The starting design is a 92-residue helical minibinder that rests two of its helices against a bacterial BrnT family toxin. All structures and binding effects described here are computed, not measured.

Target sequence: MKFEWDESKRLSNIRKHGIDFSDVPVVFNGLIVTVEDERFDYGEQRFVTFGLLQGYLVAVVHTESYDYIRIISTRKATKNEQKTYFEQI

Starting design: MSEEDRELAEILARAKKKHRDRAIAALENREALRKFIPEEKREAFLELLKMNPLSLSSDELQRAVVGFIELMQVLMAVEEEARRRASGQQQQ

A model of the two together, with the target as the first chain:
């Protein structure tokens, strides 16, 4: 599985959330919960994956194709999202 | 403790109860466990299973959330190893 991202979004994510997309691929090696984001018509299929990063549960917004994941944003999971995570495991 | 914290603590408490027996069995299997975690982390996981999430401060609760997810990851690794060994033994 390969990971990619827009460089300007990587820099924006560091500024906004303190998280560098280059650190995010490790999240997908752990215990994850993935949900499809169907609330908007993005013109593409989007997902939110929850998993551990650097001592926090994070929410990773991404797309997928056959052999890669495109990371769109990453932030700490809210308390509600943490509750949903535990309901799935 | 805020209402959000109390709700999260209750959910964590339910998750602990749901997986308690599996988690204890994995943490008691010292031979398999030595391949995946240090002994001192095993003791911390056992304490995590004993504590009451509703008694925790907000910061303690966030650390417990992370610790429990780490425990579940270890549990998955231990169980996968056991399945792999069982399959290898039965392929004759």
């Amino acid at each position: 599985m390969k990971f990619e991202w827009d460089e300007s979004k990587r820099l924006s994510n560091i500024r906004k959330h303190g998280i560098d997309f280059s650190d995010v691929p490790v999240v997908f090696n752990g215990l994850i919960v993935t949900v499809e984001d169907e609330r908007f018509d993005y013109g593409e299929q989007r997902f939110v994956t929850f998993g551990l990063l650097q001592g926090y549960l994070v929410a990773v917004v991404h797309t997928e194709s056959y052999d890669y994941i495109r990371i769109i944003s990453t932030r700490k999971a809210t308390k509600n999202e943490q509750k949903t995570y535990f309901e799935q495991i | 403790m805020s209402e959000e914290d109390r709700e999260l603590a209750e959910i964590l408490a339910r998750a602990k109860k749901k997986h308690r027996d599996r988690a204890i069995a994995a943490l008691e299997n010292r031979e398999a466990l030595r391949k995946f975690i240090p002994e001192e982390k095993r003791e911390a996981f056992l304490e995590l299973l004993k504590m009451n999430p509703l008694s925790l401060s907000s910061d303690e609760l966030q650390r417990a959330v992370v610790g429990f997810i780490e425990l579940m990851q270890v549990l998955m690794a231990v169980e996968e190893e056991a399945r792999r060994r069982a399959s290898g033994q039965q392929q004759q």

Binder helix 1 lies along the target's C-terminal helix. Asp5 and Glu7 form salt bridges with target Lys79 and Lys83, while Leu8, Ile11 and Leu12 together cover target Gln82, Lys83 and Phe86. Lys18 and His19 hydrogen-bond to the backbone of target Ile89.

On binder helix 4, Val65, Phe68 and Ile69 also meet target Phe86, and Gln62 hydrogen-bonds to target Gln82. Val66 touches target Leu52 and Gly55, and Met72, Gln73 and Met76 gather around target Leu31. Throughout, residues belong to the binder unless marked as the target's.

## Candidate 1

With Gln73Asn, predicted binding holds about steady versus the starting design. The shorter amide on helix 4 gives up packing against target Leu31, but still hydrogen-bonds to its backbone and touches target Gly30. Either amide seems to suit this loop. The starting design remains the best design so far.

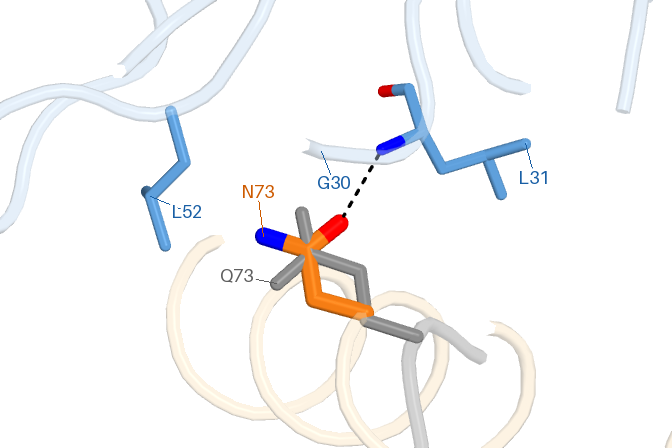
Gln73Asn beside target Gly30, Leu31 and Leu52, with the old side chain gray, the new one orange and target residues blue. The close-ups each come from a single predicted structure, whose polar contacts are dashed; the text follows the consensus of the predictions, so the two can differ.

## Candidate 2

Ser2Trp brings essentially no change in modelled binding. The serine, in a loop ahead of helix 1, only grazes target Lys79, and the much larger tryptophan finds no lasting partner. The substitution is not kept.

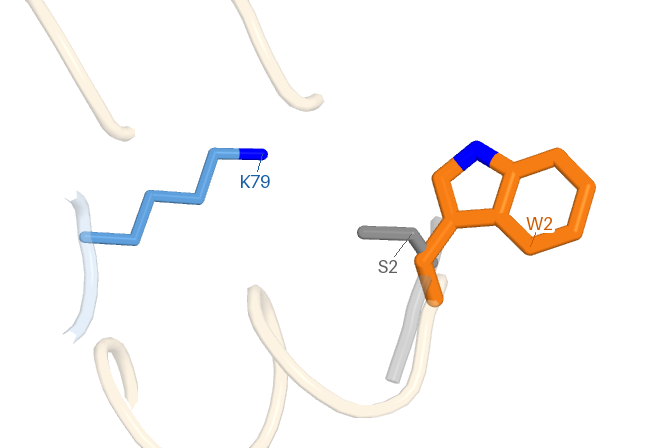
Ser2Trp near target Lys79.

## Candidate 3

Ile69Ala appears to help predicted binding greatly. Alanine touches the same target residues as isoleucine: Leu52, Tyr85 and Phe86. Elsewhere, Leu8 reaches target Lys79, Val65 reaches target Gln82, and Glu70 replaces Val66 against target Leu52. A reasonable inference is that the bulky, branched isoleucine props helix 4 away, whereas a methyl group lets the binder settle. This becomes the best design so far.

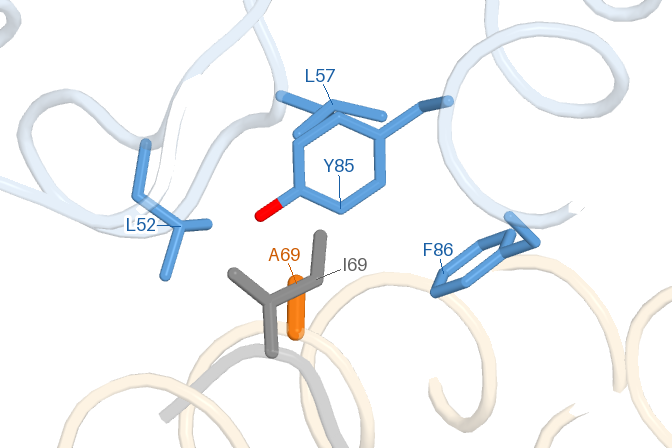
Ile69Ala among target Leu52, Leu57, Tyr85 and Phe86.

## Candidate 4

Glu4Met+Ile11Asn+Met72Trp is a large loss for predicted binding. In the best design so far, Glu4 touches target Lys79, Ile11 covers target Lys83, Phe86 and Glu87, and Met72 meets target Leu31 and Ile89. The variant cannot be placed reliably. Lost charge, lost hydrophobic surface or added bulk could each contribute.

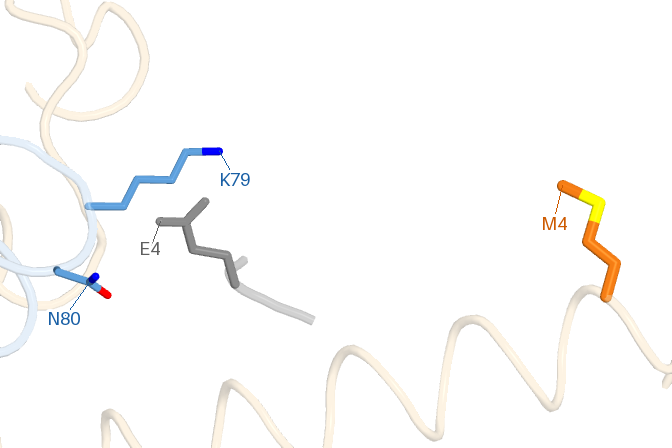
Glu4Met near target Lys79 and Asn80, overlaid on the earlier pose.

## Candidate 5

With Lys18Glu+Gln62Glu+Glu70Leu, computed binding deteriorates sharply, and no dependable complex emerges. Lys18 and Gln62 normally hydrogen-bond to target Ile89 and Gln82, and Glu70 leans on target Leu52. Glutamate cannot replace lysine as a donor to the backbone, although that effect is not isolated here.

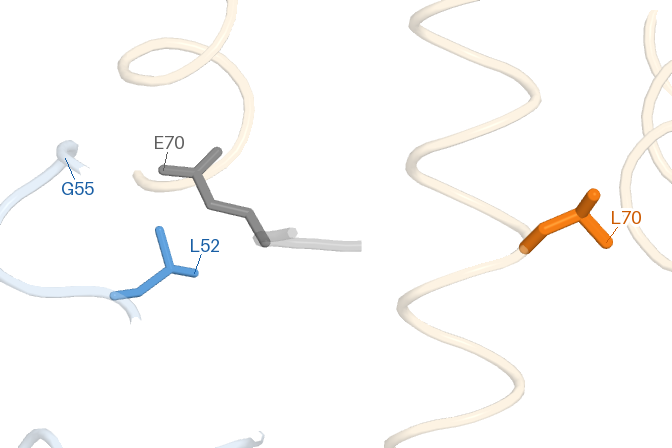
Glu70Leu near target Leu52 and Gly55, overlaid on the earlier pose.

## Candidate 6

Ile11Asn+Leu12Asn+Val65Trp is a large predicted regression from the best design so far. All three original side chains touch target Phe86. Two polar amides and a bulky indole plausibly spoil the hydrophobic enclosure of that ring, but the variant's position is too uncertain to show how.

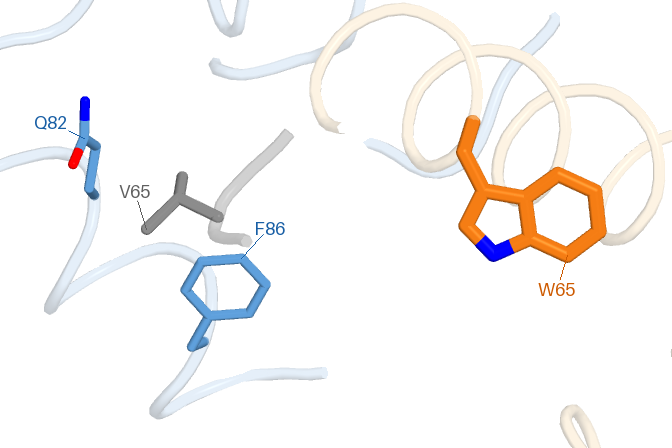
Val65Trp near target Gln82 and Phe86, overlaid on the earlier pose.

## Candidate 7

Glu4Lys+Ala15Leu+Gln62Arg seems to hurt modelled binding. Leu15 keeps alanine's contact with target Phe86 and adds target Ile89. However, Lys4 only brushes the like-charged target Lys79, and Arg62 loses the hydrogen bond to target Gln82. Leu8 also leaves target Lys79, and Met72 leaves target Leu31. These losses may outweigh the added packing.

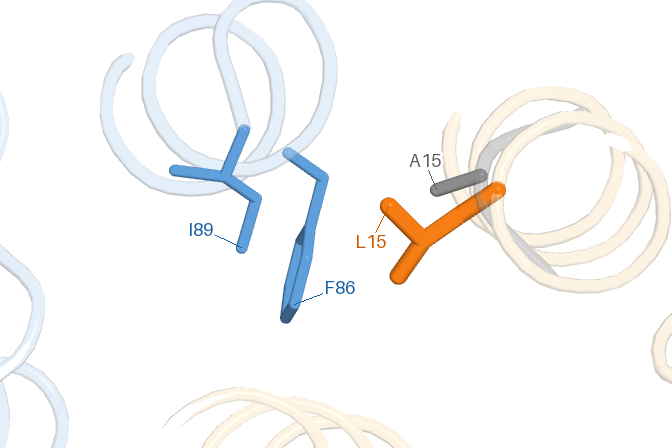
Ala15Leu beside target Phe86 and Ile89.

## Candidate 8

Ile11Ala+Gln73Asn+Leu75Arg is a gain for predicted binding. Ala11 retains target Lys83 while giving up target Phe86 and Glu87. Asn73 stops packing against target Leu31 and Leu52, but keeps its backbone hydrogen bond and its contact with target Gly30. Arg75 just skims target Leu31, where leucine has no stable contact.

Meanwhile, Leu8 gains target Phe86, and Val65 and Ala69 gain target Leu57. Trimming side chains may again allow closer seating, though no single substitution can take the credit. All three are carried forward in the new best design so far.

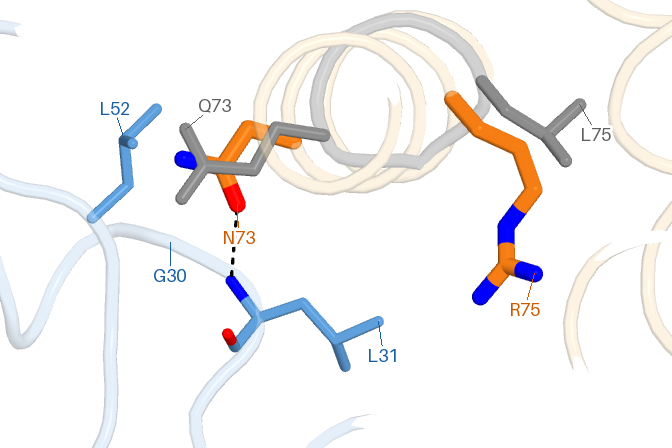
Gln73Asn and Leu75Arg with target Gly30, Leu31 and Leu52.

## Candidate 9

With Asn73Phe, predicted binding falls steeply versus the best design so far. The ring still touches target Gly30, but the hydrogen bond to the backbone of target Leu31 disappears. Glutamine and asparagine both make that bond, so the amide is probably what matters here.

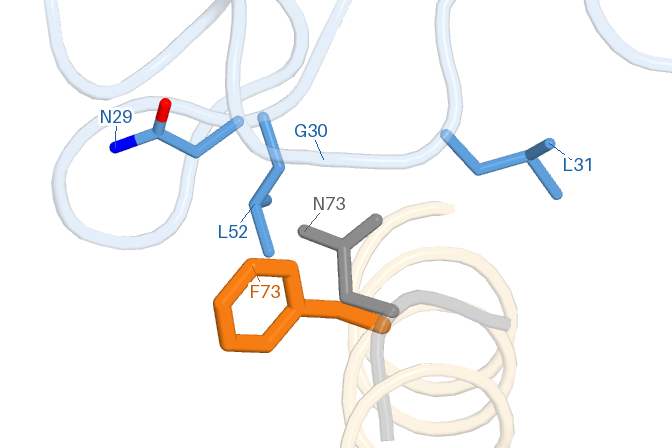
Asn73Phe beside target Asn29, Gly30, Leu31 and Leu52.

## Candidate 10

Glu4His+Ala11Val+Leu12Val is a major regression in computed binding. The original residues touch target Lys79, Lys83 and Phe86, respectively, and the variant has no trustworthy placement. Beta-branched valines favor helices less than alanine or leucine and could disturb helix 1, while histidine removes a negative charge near a target lysine.

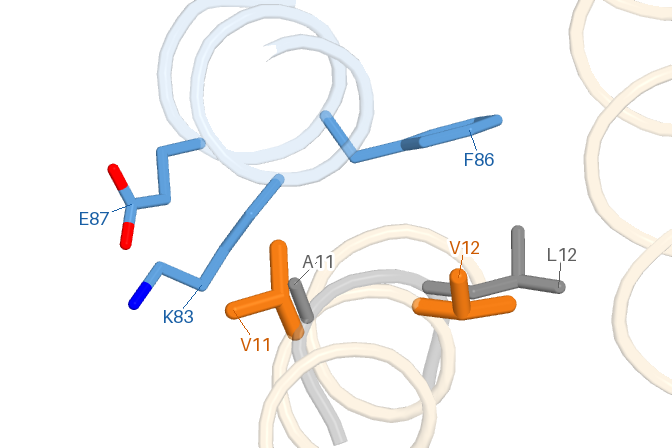
Ala11Val and Leu12Val with target Lys83, Phe86 and Glu87.

## Candidate 11

Val66Leu+Glu70Asp+Met72Tyr appears to hurt predicted binding badly. These helix 4 positions normally touch target Gly55, Leu52 and Leu31, respectively. Two side chains grow and one shrinks, which may upset the fit, but without a credible bound arrangement the cause stays open.

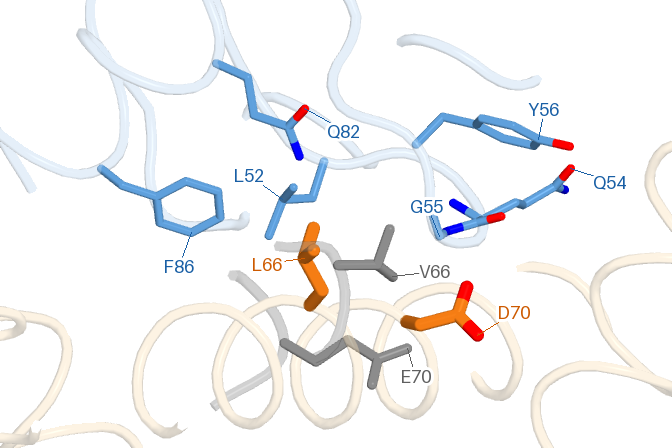
Val66Leu and Glu70Asp with target residues including Leu52, Gly55 and Gln82.

## Candidate 12

Glu4Lys+Lys18Ala+Ala69Leu is a heavy loss for modelled binding, leaving the complex poorly defined. Each substitution has a possible cost. Lys4 brings positive charge near target Lys79, Ala18 lacks the amine that bonds to target Ile89, and Leu69 adds bulk where alanine fits against target Leu52 and Leu57.

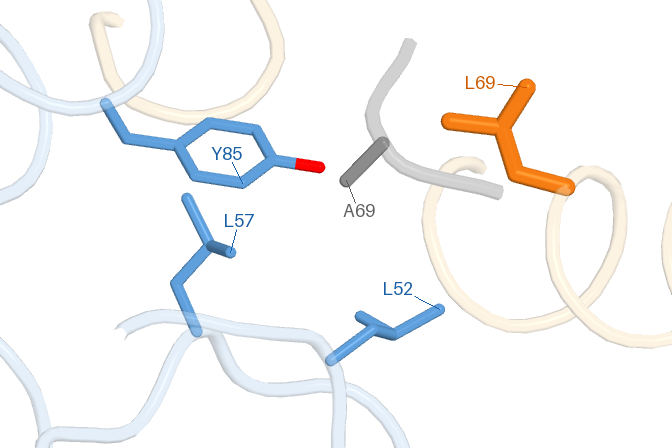
Ala69Leu near target Leu52, Leu57 and Tyr85, overlaid on the earlier pose.

## Candidate 13

With Met76Thr, predicted binding deteriorates severely, and the binder can no longer be positioned with confidence. Methionine's long, flexible side chain lies across target Gly30 and Leu31. Short, polar threonine probably cannot cover that loop.

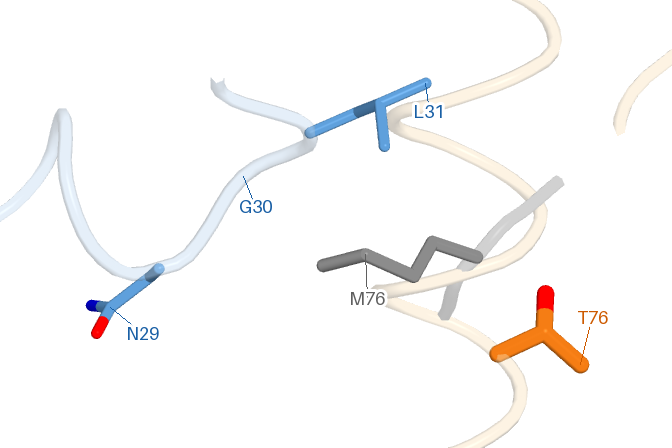
Met76Thr near target Asn29, Gly30 and Leu31, overlaid on the earlier pose.

## Candidate 14

Glu70Asp is a large predicted step back from the best design so far. Glutamate rests against target Leu52, whereas aspartate holds no steady contact. The binder shifts, and Asn73 loses target Gly30. Because the charge is unchanged, the likely cause is shorter reach or aspartate's weaker preference for helices.

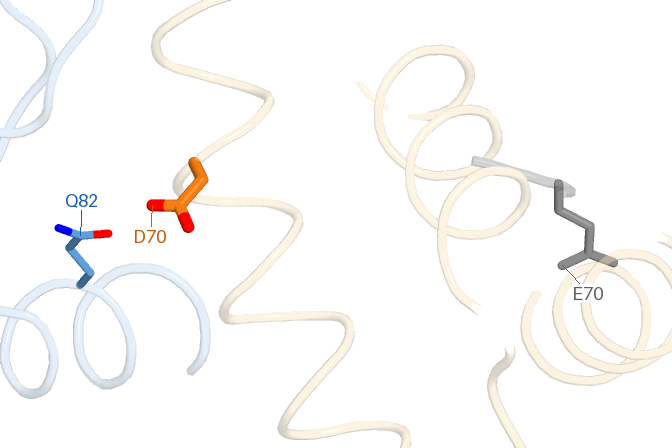
Glu70Asp with target Gln82, the earlier binder overlaid on the new pose.

## Candidate 15

Ala69Met seems to damage computed binding greatly. Methionine keeps target Leu52 and exchanges target Leu57 for target Tyr85 and Phe86. Farther away, Glu4 and Leu8 lose target Lys79, and Gln62 loses its bond to target Gln82. Like isoleucine, methionine appears to pack locally at the expense of the wider interface.

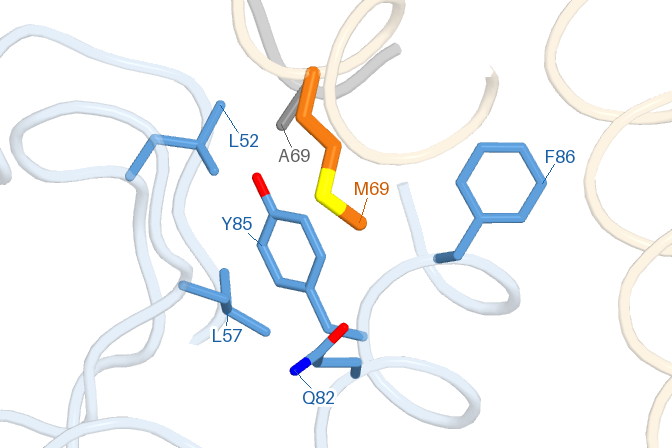
Ala69Met among target Leu52, Leu57, Gln82, Tyr85 and Phe86.

## Candidate 16

Leu8Glu+Gln62His+Val66Thr is a large loss for predicted binding, with no reliable docking. Leu8 normally spans target Lys79, Gln82, Lys83 and Phe86, and burying a carboxylate there could be costly. The bond from Gln62 to target Gln82 and the contact of Val66 with target Gly55 are also at stake, so blame cannot be assigned.

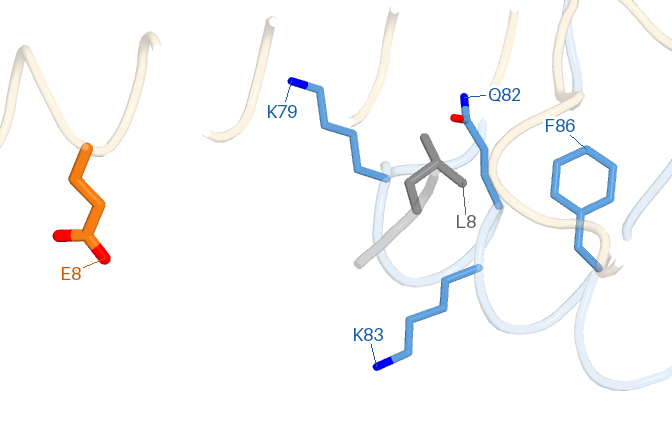
Leu8Glu near target Lys79, Gln82, Lys83 and Phe86, overlaid on the earlier pose.

## Candidate 17

With Ala11Lys, modelled binding drops sharply versus the best design so far. Lysine trades alanine's contact with target Lys83 for a salt bridge to target Glu87, and Leu8 loses target Lys79. Surface ion pairs compete with water, and this one apparently cannot repay the loss of close packing.

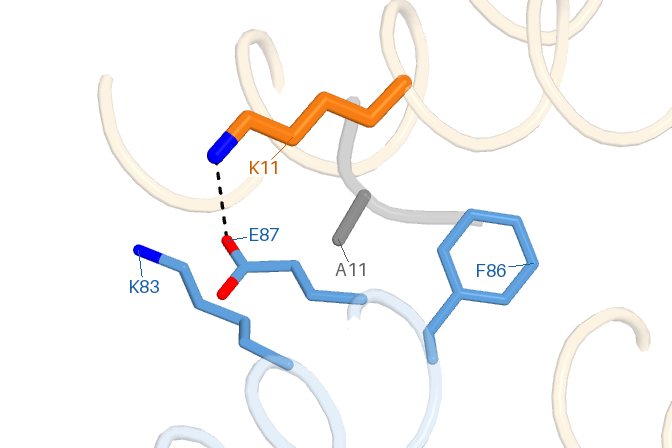
Ala11Lys beside target Lys83, Phe86 and Glu87.

## Candidate 18

Ala15Ser is a severe regression in predicted binding. Alanine touches target Phe86, but serine keeps no stable contact. The binder moves, Leu8 loses target Phe86, and Gln62 loses its bond to target Gln82. Even one added hydroxyl seems poorly suited to this hydrophobic patch.

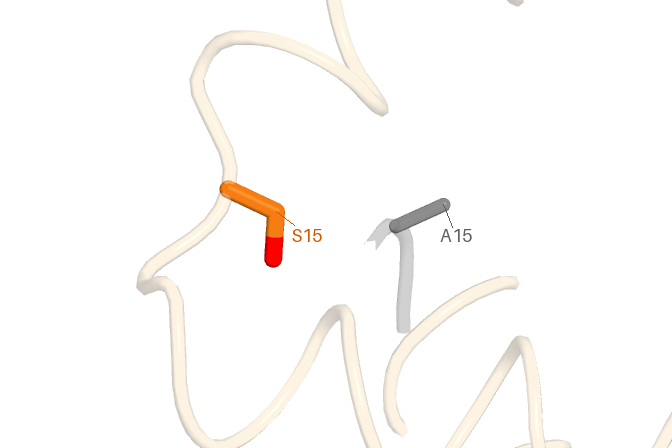
Ala15Ser, with the earlier binder overlaid on the new pose.

## What the target wants

Candidate 8 is the best design overall. It carries Ile11Ala+Ile69Ala+Gln73Asn+Leu75Arg, has a confidently modelled interface, and is predicted to bind far better than the start.

Final design: MSEEDRELAEALARAKKKHRDRAIAALENREALRKFIPEEKREAFLELLKMNPLSLSSDELQRAVVGFAELMNVRMAVEEEARRRASGQQQQ

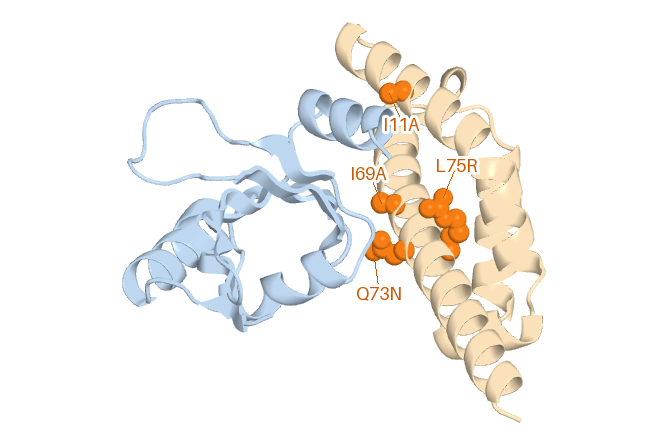
The final complex, with the target pale blue, the binder pale orange and side chains that differ from the start as orange spheres.

The predictions favor a nonpolar enclosure for target Phe86, built from Leu8, Leu12, Ala15, Val65 and Phe68. They also favor small side chains where the helices approach the target: clearly alanine at position 69, against target Leu52 and Leu57, and probably alanine at position 11. Other positions appear to need reach, with Glu70 extending to target Leu52 and Met76 covering the target's Gly30 and Leu31 loop beside Met72. At position 73, either amide can bond to that loop's backbone.

Around this core, the favored design keeps acidic residues near target Lys79 and Lys83, Gln62 at target Gln82, and Lys18 and His19 at target Ile89, although none of these is tested alone. The predictions argue against bulk at position 69, lysine at 11, serine at 15, phenylalanine at 73, and shorter side chains at 70 or 76. A new local contact is expected to help only if the rest of both helices can stay seated.